# Redesigning a minibinder for CglE

## The starting design

The target is the adventurous gliding motility protein CglE from a Deltaproteobacteria bacterium, possibly just one domain of it.

Target sequence: MLLALLIAATPWLEMSGGPVFVGHGSASGSRGPMARIDLGIPLADRLAVEGWLSGYMSGPARAPGDTAVMSLGAGARFLMARFGSQTGFWAHAGAGWAPYVGYGGRSGPTAFAGALLSFQPFLKRFSLGVEADAYVWSNILGPDSAVGLAVLPYLRCSF

Starting binder sequence: SKKKILFYLKIFANAIKISLSVPESDDEDEQDEKTAKKFTKFLDKVLEEDEDLSDSQKRVLRSFKKFIENNYGKPDPGEFIEFMALLALN

Predicted complex (target, then binder):
Amino acid sequence: MLLALLIAATPWLEMSGGPVFVGHGSASGSRGPMARIDLGIPLADRLAVEGWLSGYMSGPARAPGDTAVMSLGAGARFLMARFGSQTGFWAHAGAGWAPYVGYGGRSGPTAFAGALLSFQPFLKRFSLGVEADAYVWSNILGPDSAVGLAVLPYLRCSF
Amino acid sequence: SKKKILFYLKIFANAIKISLSVPESDDEDEQDEKTAKKFTKFLDKVLEEDEDLSDSQKRVLRSFKKFIENNYGKPDPGEFIEFMALLALN
Repeated sequence: MLLALLIAATPWLEMSGGPVFVGHGSASGSRGPMARIDLGIPLADRLAVEGWLSGYMSGPARAPGDTAVMSLGAGARFLMARFGSQTGFWAHAGAGWAPYVGYGGRSGPTAFAGALLSFQPFLKRFSLGVEADAYVWSNILGPDSAVGLAVLPYLRCSF
Repeated sequence: SKKKILFYLKIFANAIKISLSVPESDDEDEQDEKTAKKFTKFLDKVLEEDEDLSDSQKRVLRSFKKFIENNYGKPDPGEFIEFMALLALN
């Protein structure tokens, strides 16, 4: 039943990329590109759930043994306001995990919260816009928590 | 680069402007078809008239035109990922 409902839903795929600036913790001053992939399922007119995957390439690397931090998880997205027929302001938040495979590496929780400004109907099934997200990486970019701001233009396609 | 980013922001702004210029219709497929035609004509005009386009910018615009022509009605996830990858690499 649940799987059949997910197959029958009209999910979207959203892809984004842009800079991250880390401004808290032992990794403060780290910056580099992030990319996100987000698969979303609308549950109501103003509410969706999402699965997400993010990659942040720190440069110069401050994470032990790696130049990139990969995280994945789940979240929710809520439409806060609508401006005209085509423009929306969304909030979203999510939590997940940055896994590491290998001896002595770091892994830990990742969370984000942020806002998106969406121009929803470029075409019926397409949206574009920009999001700004605060990320927290715990035990990943150092033994403490790192906080970064990501500013990510995106394109979304509904199926 | 700032010039590349500004160029693509202008393209997106025109996509929004063109979308707003198409009258709302009870037939959403007809509305999307009109929007797609206007936008691909705009891309053709940019490709034809803008003398300062790099080879990279031309590849992206041609790919975007083809993606819109083939996917405005029933998008294919693989084609969307492919276009996004080309955009990221250029």

No one has measured binding for these designs; every structure and effect described here is a computational prediction.

The binder has 90 residues in four helices. Helix 1 lays F12, I16 and L20 against target strand residues L128 and F119. Binder A15, S19, T35, F39 and I68 gather around target loop residues F122 and L123, while D29 and D32 engage target K124. Binder F67 rests on target F126, and the loop after helix 3 runs past target R125 and F159. Helix 4 covers the target strands with F80, I81 and M84.

Each trial alters the current lead, the best design so far, and is compared with it. Changes always refer to binder positions.

## Trial 1: Y72F + M84D

Loop residue Y72 grazes target L123 and F126, and M84 in helix 4 packs on target M15 and L155. The variant ranks far worse, and the starting design stays the lead.

No reliable pose emerges, so new contacts cannot be read. Forcing a charged aspartate against hydrophobic side chains is the likelier problem, though the lost tyrosine hydroxyl may contribute.

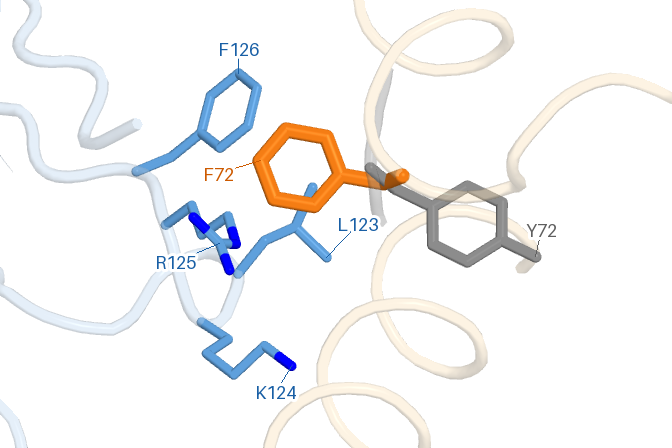
Y72F, with the variant overlaid on the earlier design's pose, beside target L123, K124, R125 and F126 (old side chain gray, new one orange, target residues blue). The close-ups each come from a single predicted structure, whose polar contacts are dashed; the text counts only contacts that most of the models share.

## Trial 2: T35N + L86T

T35 in helix 2 leans on target L123, while L86 in helix 4 has no lasting target contact. This pair ranks better and becomes the current lead.

N35 packs on target F122 and hydrogen-bonds to its backbone, as binder S19 gives up its own bond there. Binder F64 gains contact with target F126, and T86 stays clear. Asparagine's amide suits an exposed loop backbone, which plausibly explains the gain.

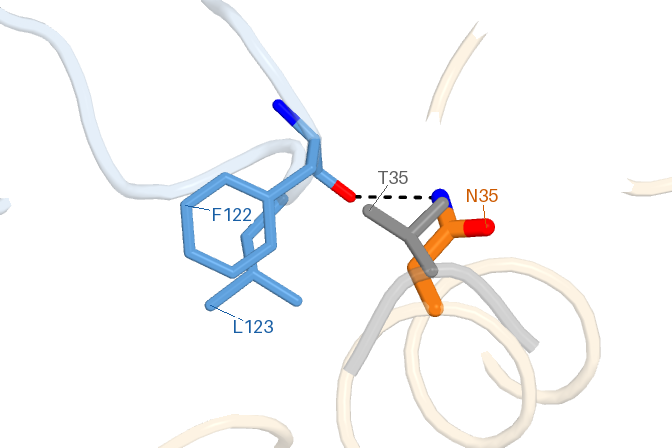
T35N beside target F122 and L123.

## Trial 3: A36V + M84L

A36 in helix 2 only brushes target L123, and M84 lies on target M15 and L155. The design is predicted to bind worse, so neither change is kept.

V36 now packs on target L123, and L84 retains methionine's partners. Elsewhere, binder F67 leaves target F126, and binder S19 loses a hydrogen bond to target Q86. The branched replacements may shift the helices enough to cost more than they add.

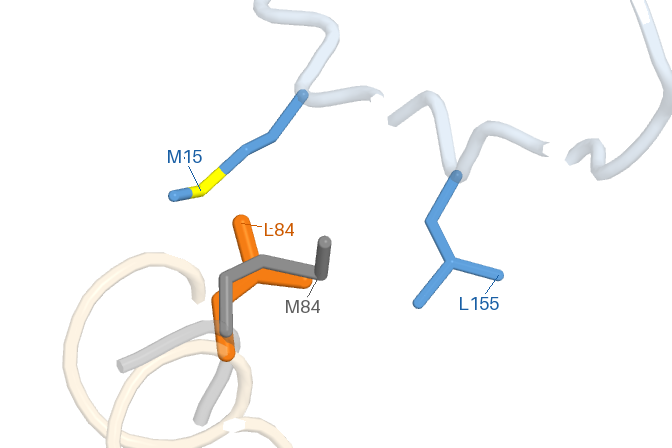
M84L beside target M15 and L155.

## Trial 4: A15M + L20K

Both positions lie in helix 1. A15 touches target F122, and L20 has no steady contact in the current lead. Predicted binding is far better, and both changes are carried forward.

Binder M15 reaches target P121 and L128 as well as F122, while K20 makes no steady contact. The long, flexible methionine probably fills hydrophobic space that alanine leaves empty, although the lysine's share is not tested separately.

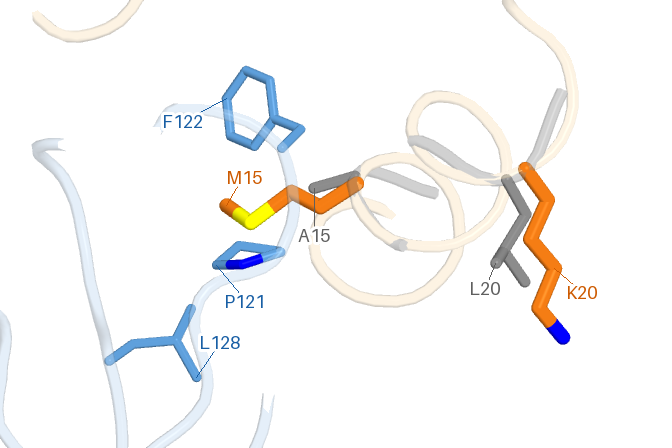
A15M + L20K with target P121, F122 and L128.

## Trial 5: F39I + I68V

F39 in helix 2 packs on target F122, and I68 in helix 3 on target L123. The result ranks worse, leaving the lead unchanged.

Both smaller residues keep their partners, but binder M15 loses target P121 and L128, and binder F12 and I16 pick up target P121. Reduced bulk may let the target loop settle differently, away from the methionine.

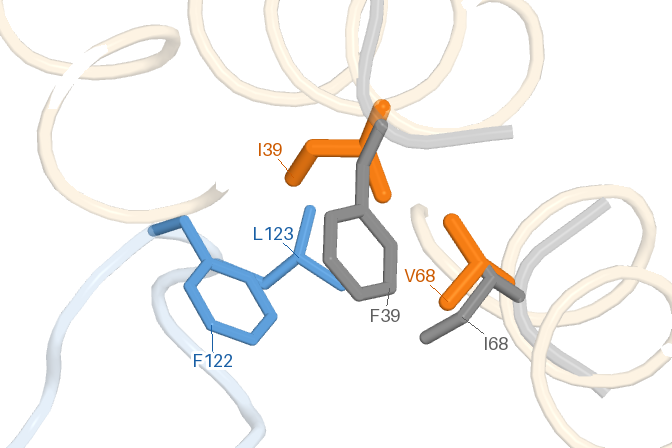
F39I + I68V beside target F122 and L123.

## Trial 6: S19A + E48K

S19 in helix 1 hydrogen-bonds to the backbone of target P121 and packs on target F122. E48 in helix 2 is off the interface. This variant is predicted to bind worse and is set aside.

A19 still touches target F122 but has no hydroxyl for the bond, and K48 makes no steady contact. Binder M15 loses target P121 and L128, suggesting that the serine helps hold the loop in place.

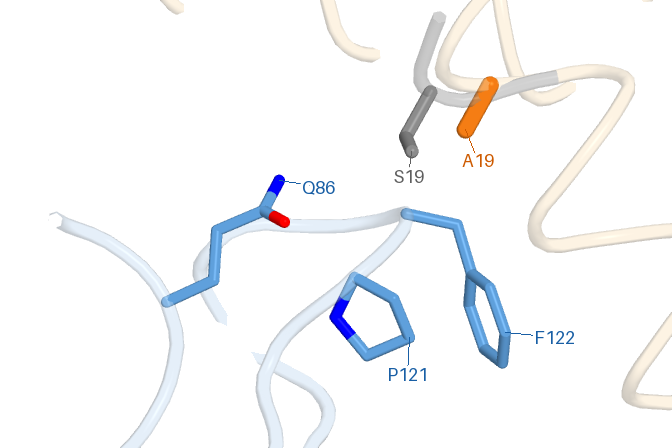
S19A with target Q86, P121 and F122.

## Trial 7: N14D + D32S

N14 in helix 1 has no steady partner on the target. D32 in helix 2 packs on target L123 and K124 and hydrogen-bonds to the K124 backbone. The pair ranks far worse and is dropped.

S32 keeps the bond but loses the packing, while D14 stays off the target. Binder M15 and I68 also lose contacts. Serine may be too short to brace the loop, and it offers no negative charge to the target lysine.

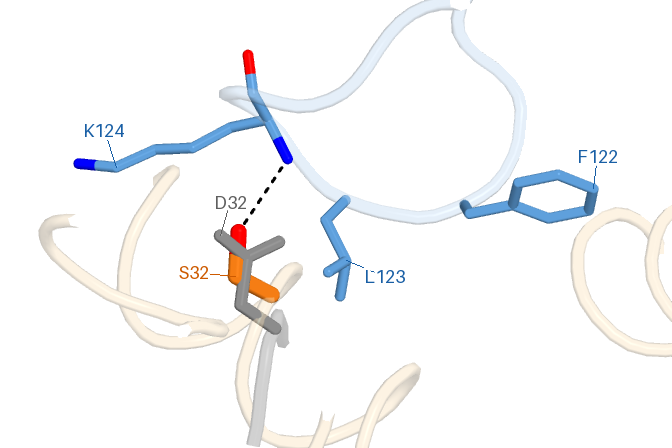
D32S beside target F122, L123 and K124.

## Trial 8: I81T + L87F

In helix 4, I81 packs on target L13, and L87 skims target L155. The ranking is worse, and the current lead stands.

F87 packs on target L155, and binder D32 gains a salt bridge to target K124, but T81 hardly reaches target L13. A smaller, more polar residue on this hydrophobic patch may outweigh those gains.

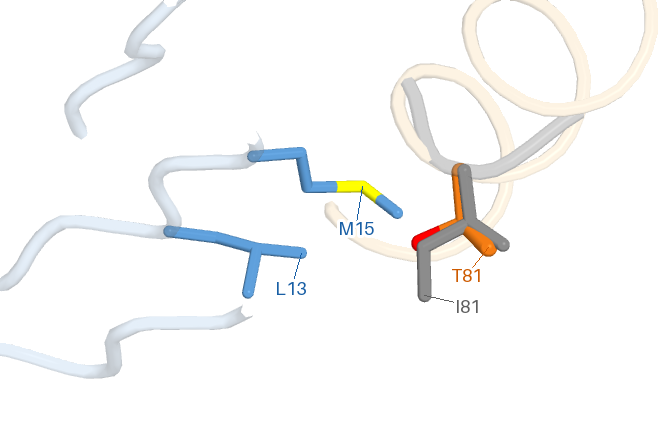
I81T beside target L13 and M15.

## Trial 9: I18M + I81A

I18 in helix 1 lightly touches target F122, and I81 rests on target L13. With both replaced, the design is predicted to bind worse and is not kept.

M18 finds no steady partner, and A81 merely grazes target M15. As with threonine, position 81 seems to lack the bulk to cover target L13.

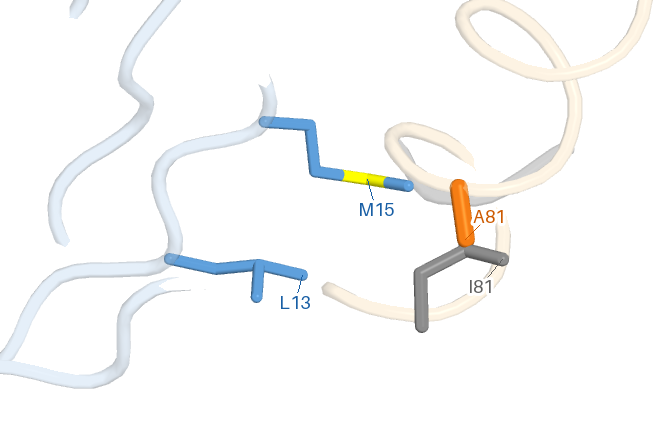
I81A beside target L13 and M15.

## Trial 10: L9K + D32S

L9 in helix 1 makes no steady target contact, whereas D32 holds target L123 and K124. The variant ranks far worse, so the lead remains.

K9 stays off the target, and S32 only brushes the two loop residues, without the backbone bond. Binder G73 also loses its bond to target R125. A loosened loop is a likely cause, though lysine could also disturb the binder's own packing.

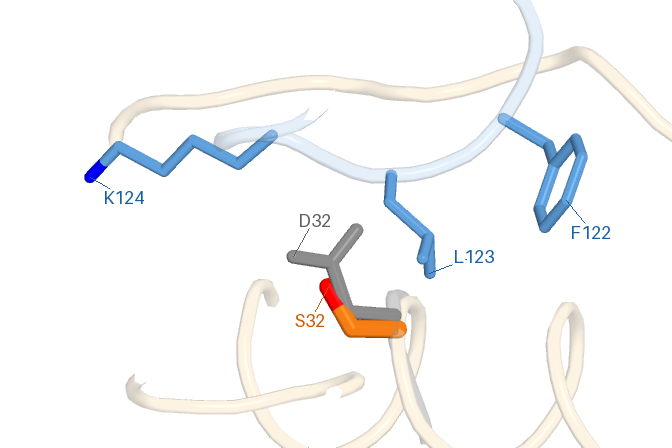
D32S with target F122, L123 and K124.

## Trial 11: F64P + D76E

F64 in helix 3 packs on target F126, and loop residue D76 grazes target F159. Predicted binding is far worse, and both changes are discarded.

P64 has no steady contact, while E76 grazes the target much as aspartate does. Binder S19 and N35 lose their bonds to the target backbone. Proline removes an aromatic contact and probably distorts the helix, since it cannot donate a backbone hydrogen bond.

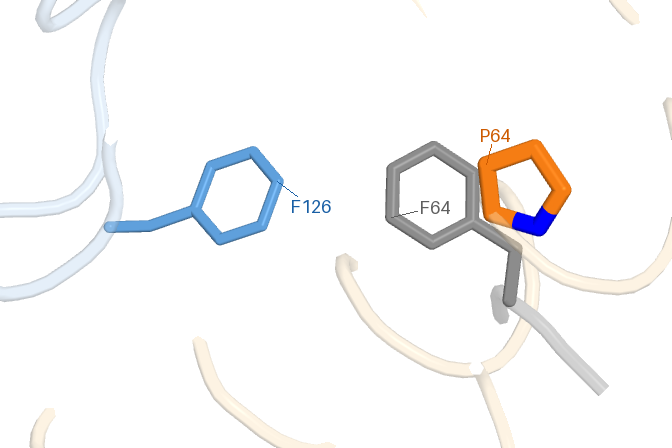
F64P beside target F126.

## Trial 12: F39L + I68V

F39 and I68 sit against target F122 and L123, respectively. This combination ranks far worse and is not carried forward.

L39 and V68 keep those partners, yet binder M15 loses target P121 and L128, as in trial 5. The two variants differ only at position 39, so leucine fares worse than isoleucine alongside V68. The contacts do not show why.

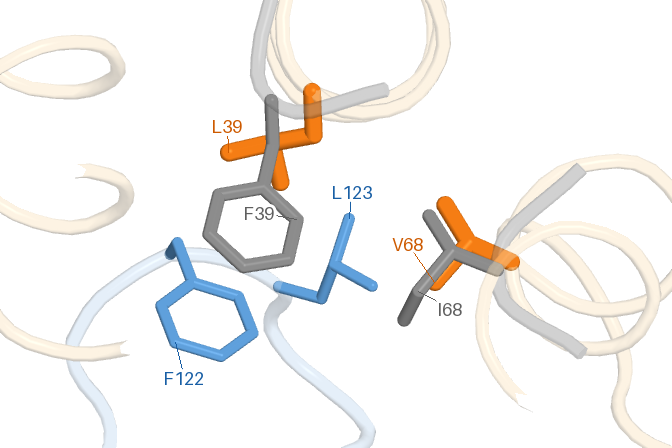
F39L + I68V beside target F122 and L123.

## Trial 13: F67Y + G73L

F67 in helix 3 packs on target F126, and the backbone of loop residue G73 hydrogen-bonds to target R125. The design ranks better and takes over as the current lead.

Y67 only lightly touches target F126 and C157, and L73 keeps the backbone bond. These contacts do not explain the gain. Replacing glycine might stiffen the loop, but neither change is isolated.

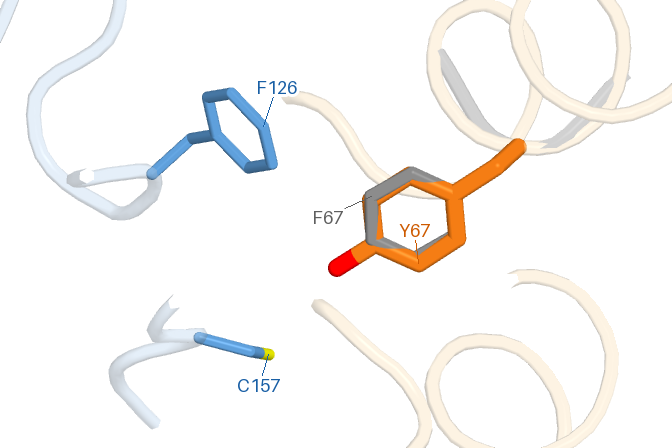
F67Y beside target F126 and C157.

## Trial 14: I81V + M84L

In helix 4, I81 covers target L13, and M84 covers target M15 and L155. The variant is predicted to bind worse, so the lead holds.

V81 scarcely reaches target L13. L84 keeps both partners, but binder F80 loses target M15. Even conservative hydrophobic swaps seem to loosen the fit on these strands.

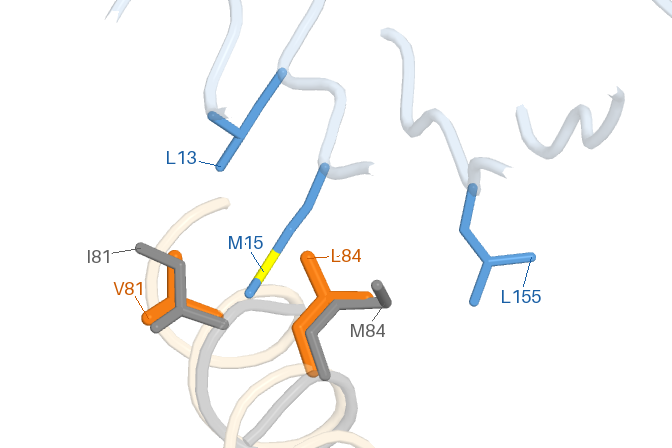
I81V + M84L with target L13, M15 and L155.

## Trial 15: D32S + K74N

In the current lead, D32 packs on target L123 and K124, bonds to the K124 backbone and forms a salt bridge with that lysine. Loop residue K74 has no steady contact. The pair ranks worse and is left behind.

S32 keeps the backbone bond and packing on target K124, but loses the salt bridge and target L123. N74 stays clear. New hydrogen bonds to target S85 and Q86 apparently do not compensate.

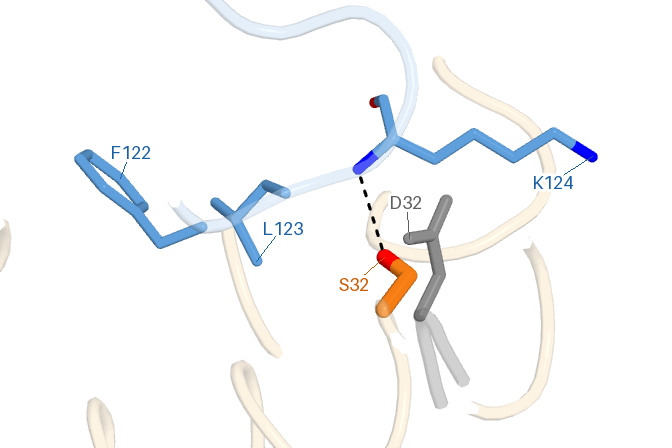
D32S next to target F122, L123 and K124.

## Trial 16: D32S + R59K

D32 grips target L123 and K124, while R59 in helix 3 lacks a steady target contact. This design ranks far worse, and the lead is retained.

S32 again holds only target K124, without a salt bridge, and K59 stays off the target. Binder M15 loses target P121 and F122. Serine at 32 accompanies a setback with every partner change, which points to the aspartate's importance.

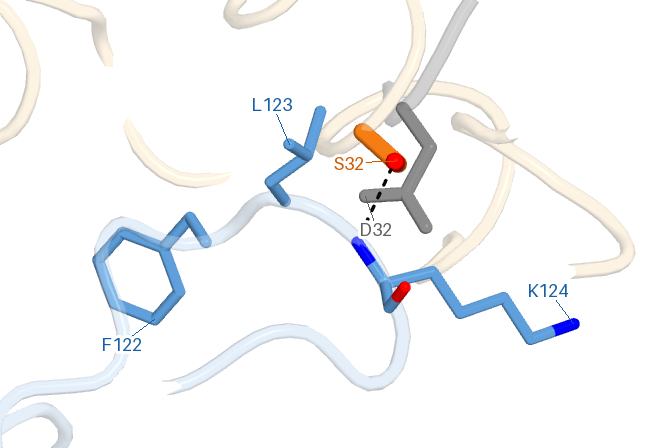
D32S shown with target F122, L123 and K124.

## The final design

The best design comes from trial 13 and carries A15M + L20K + T35N + F67Y + G73L + L86T. It ranks far better than the start, and its interface is predicted with confidence.

Final binder sequence: SKKKILFYLKIFANMIKISKSVPESDDEDEQDEKNAKKFTKFLDKVLEEDEDLSDSQKRVLRSFKKYIENNYLKPDPGEFIEFMATLALN

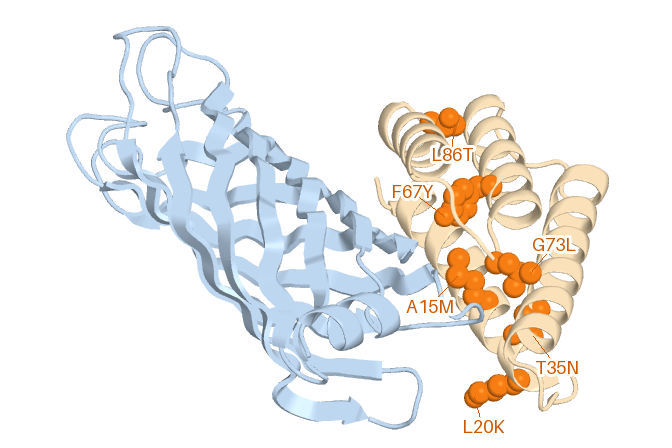
The whole final complex, with the target pale blue, the binder pale orange and side chains that differ from the start as orange spheres.

## What this target wants from a binder

The predictions favor surrounding the target loop from P121 to R125 with both hydrophobic and polar groups. Binder M15 supplies a long, flexible side chain spanning target P121, F122 and L128, supported by the bulk of binder F12, I16, F39 and I68. Binder S19, N35 and D32 hydrogen-bond to the loop's backbone, and the acidic D29 and D32 pair with target K124.

Beyond that loop, the favored surface is large and hydrophobic. Binder F64 meets target F126, binder P75 and P77 meet target F159, and binder F80, I81, F83 and M84 together cover the strands around target L13, M15 and L155.

The models argue against shortening positions 32 or 81, shrinking 39 and 68 together, removing the hydroxyl at 19, placing proline at 64, or putting aspartate or leucine at 84. Because the changes come in pairs, these preferences are inferences, best supported at 32 and 81, where setbacks recur with different partners.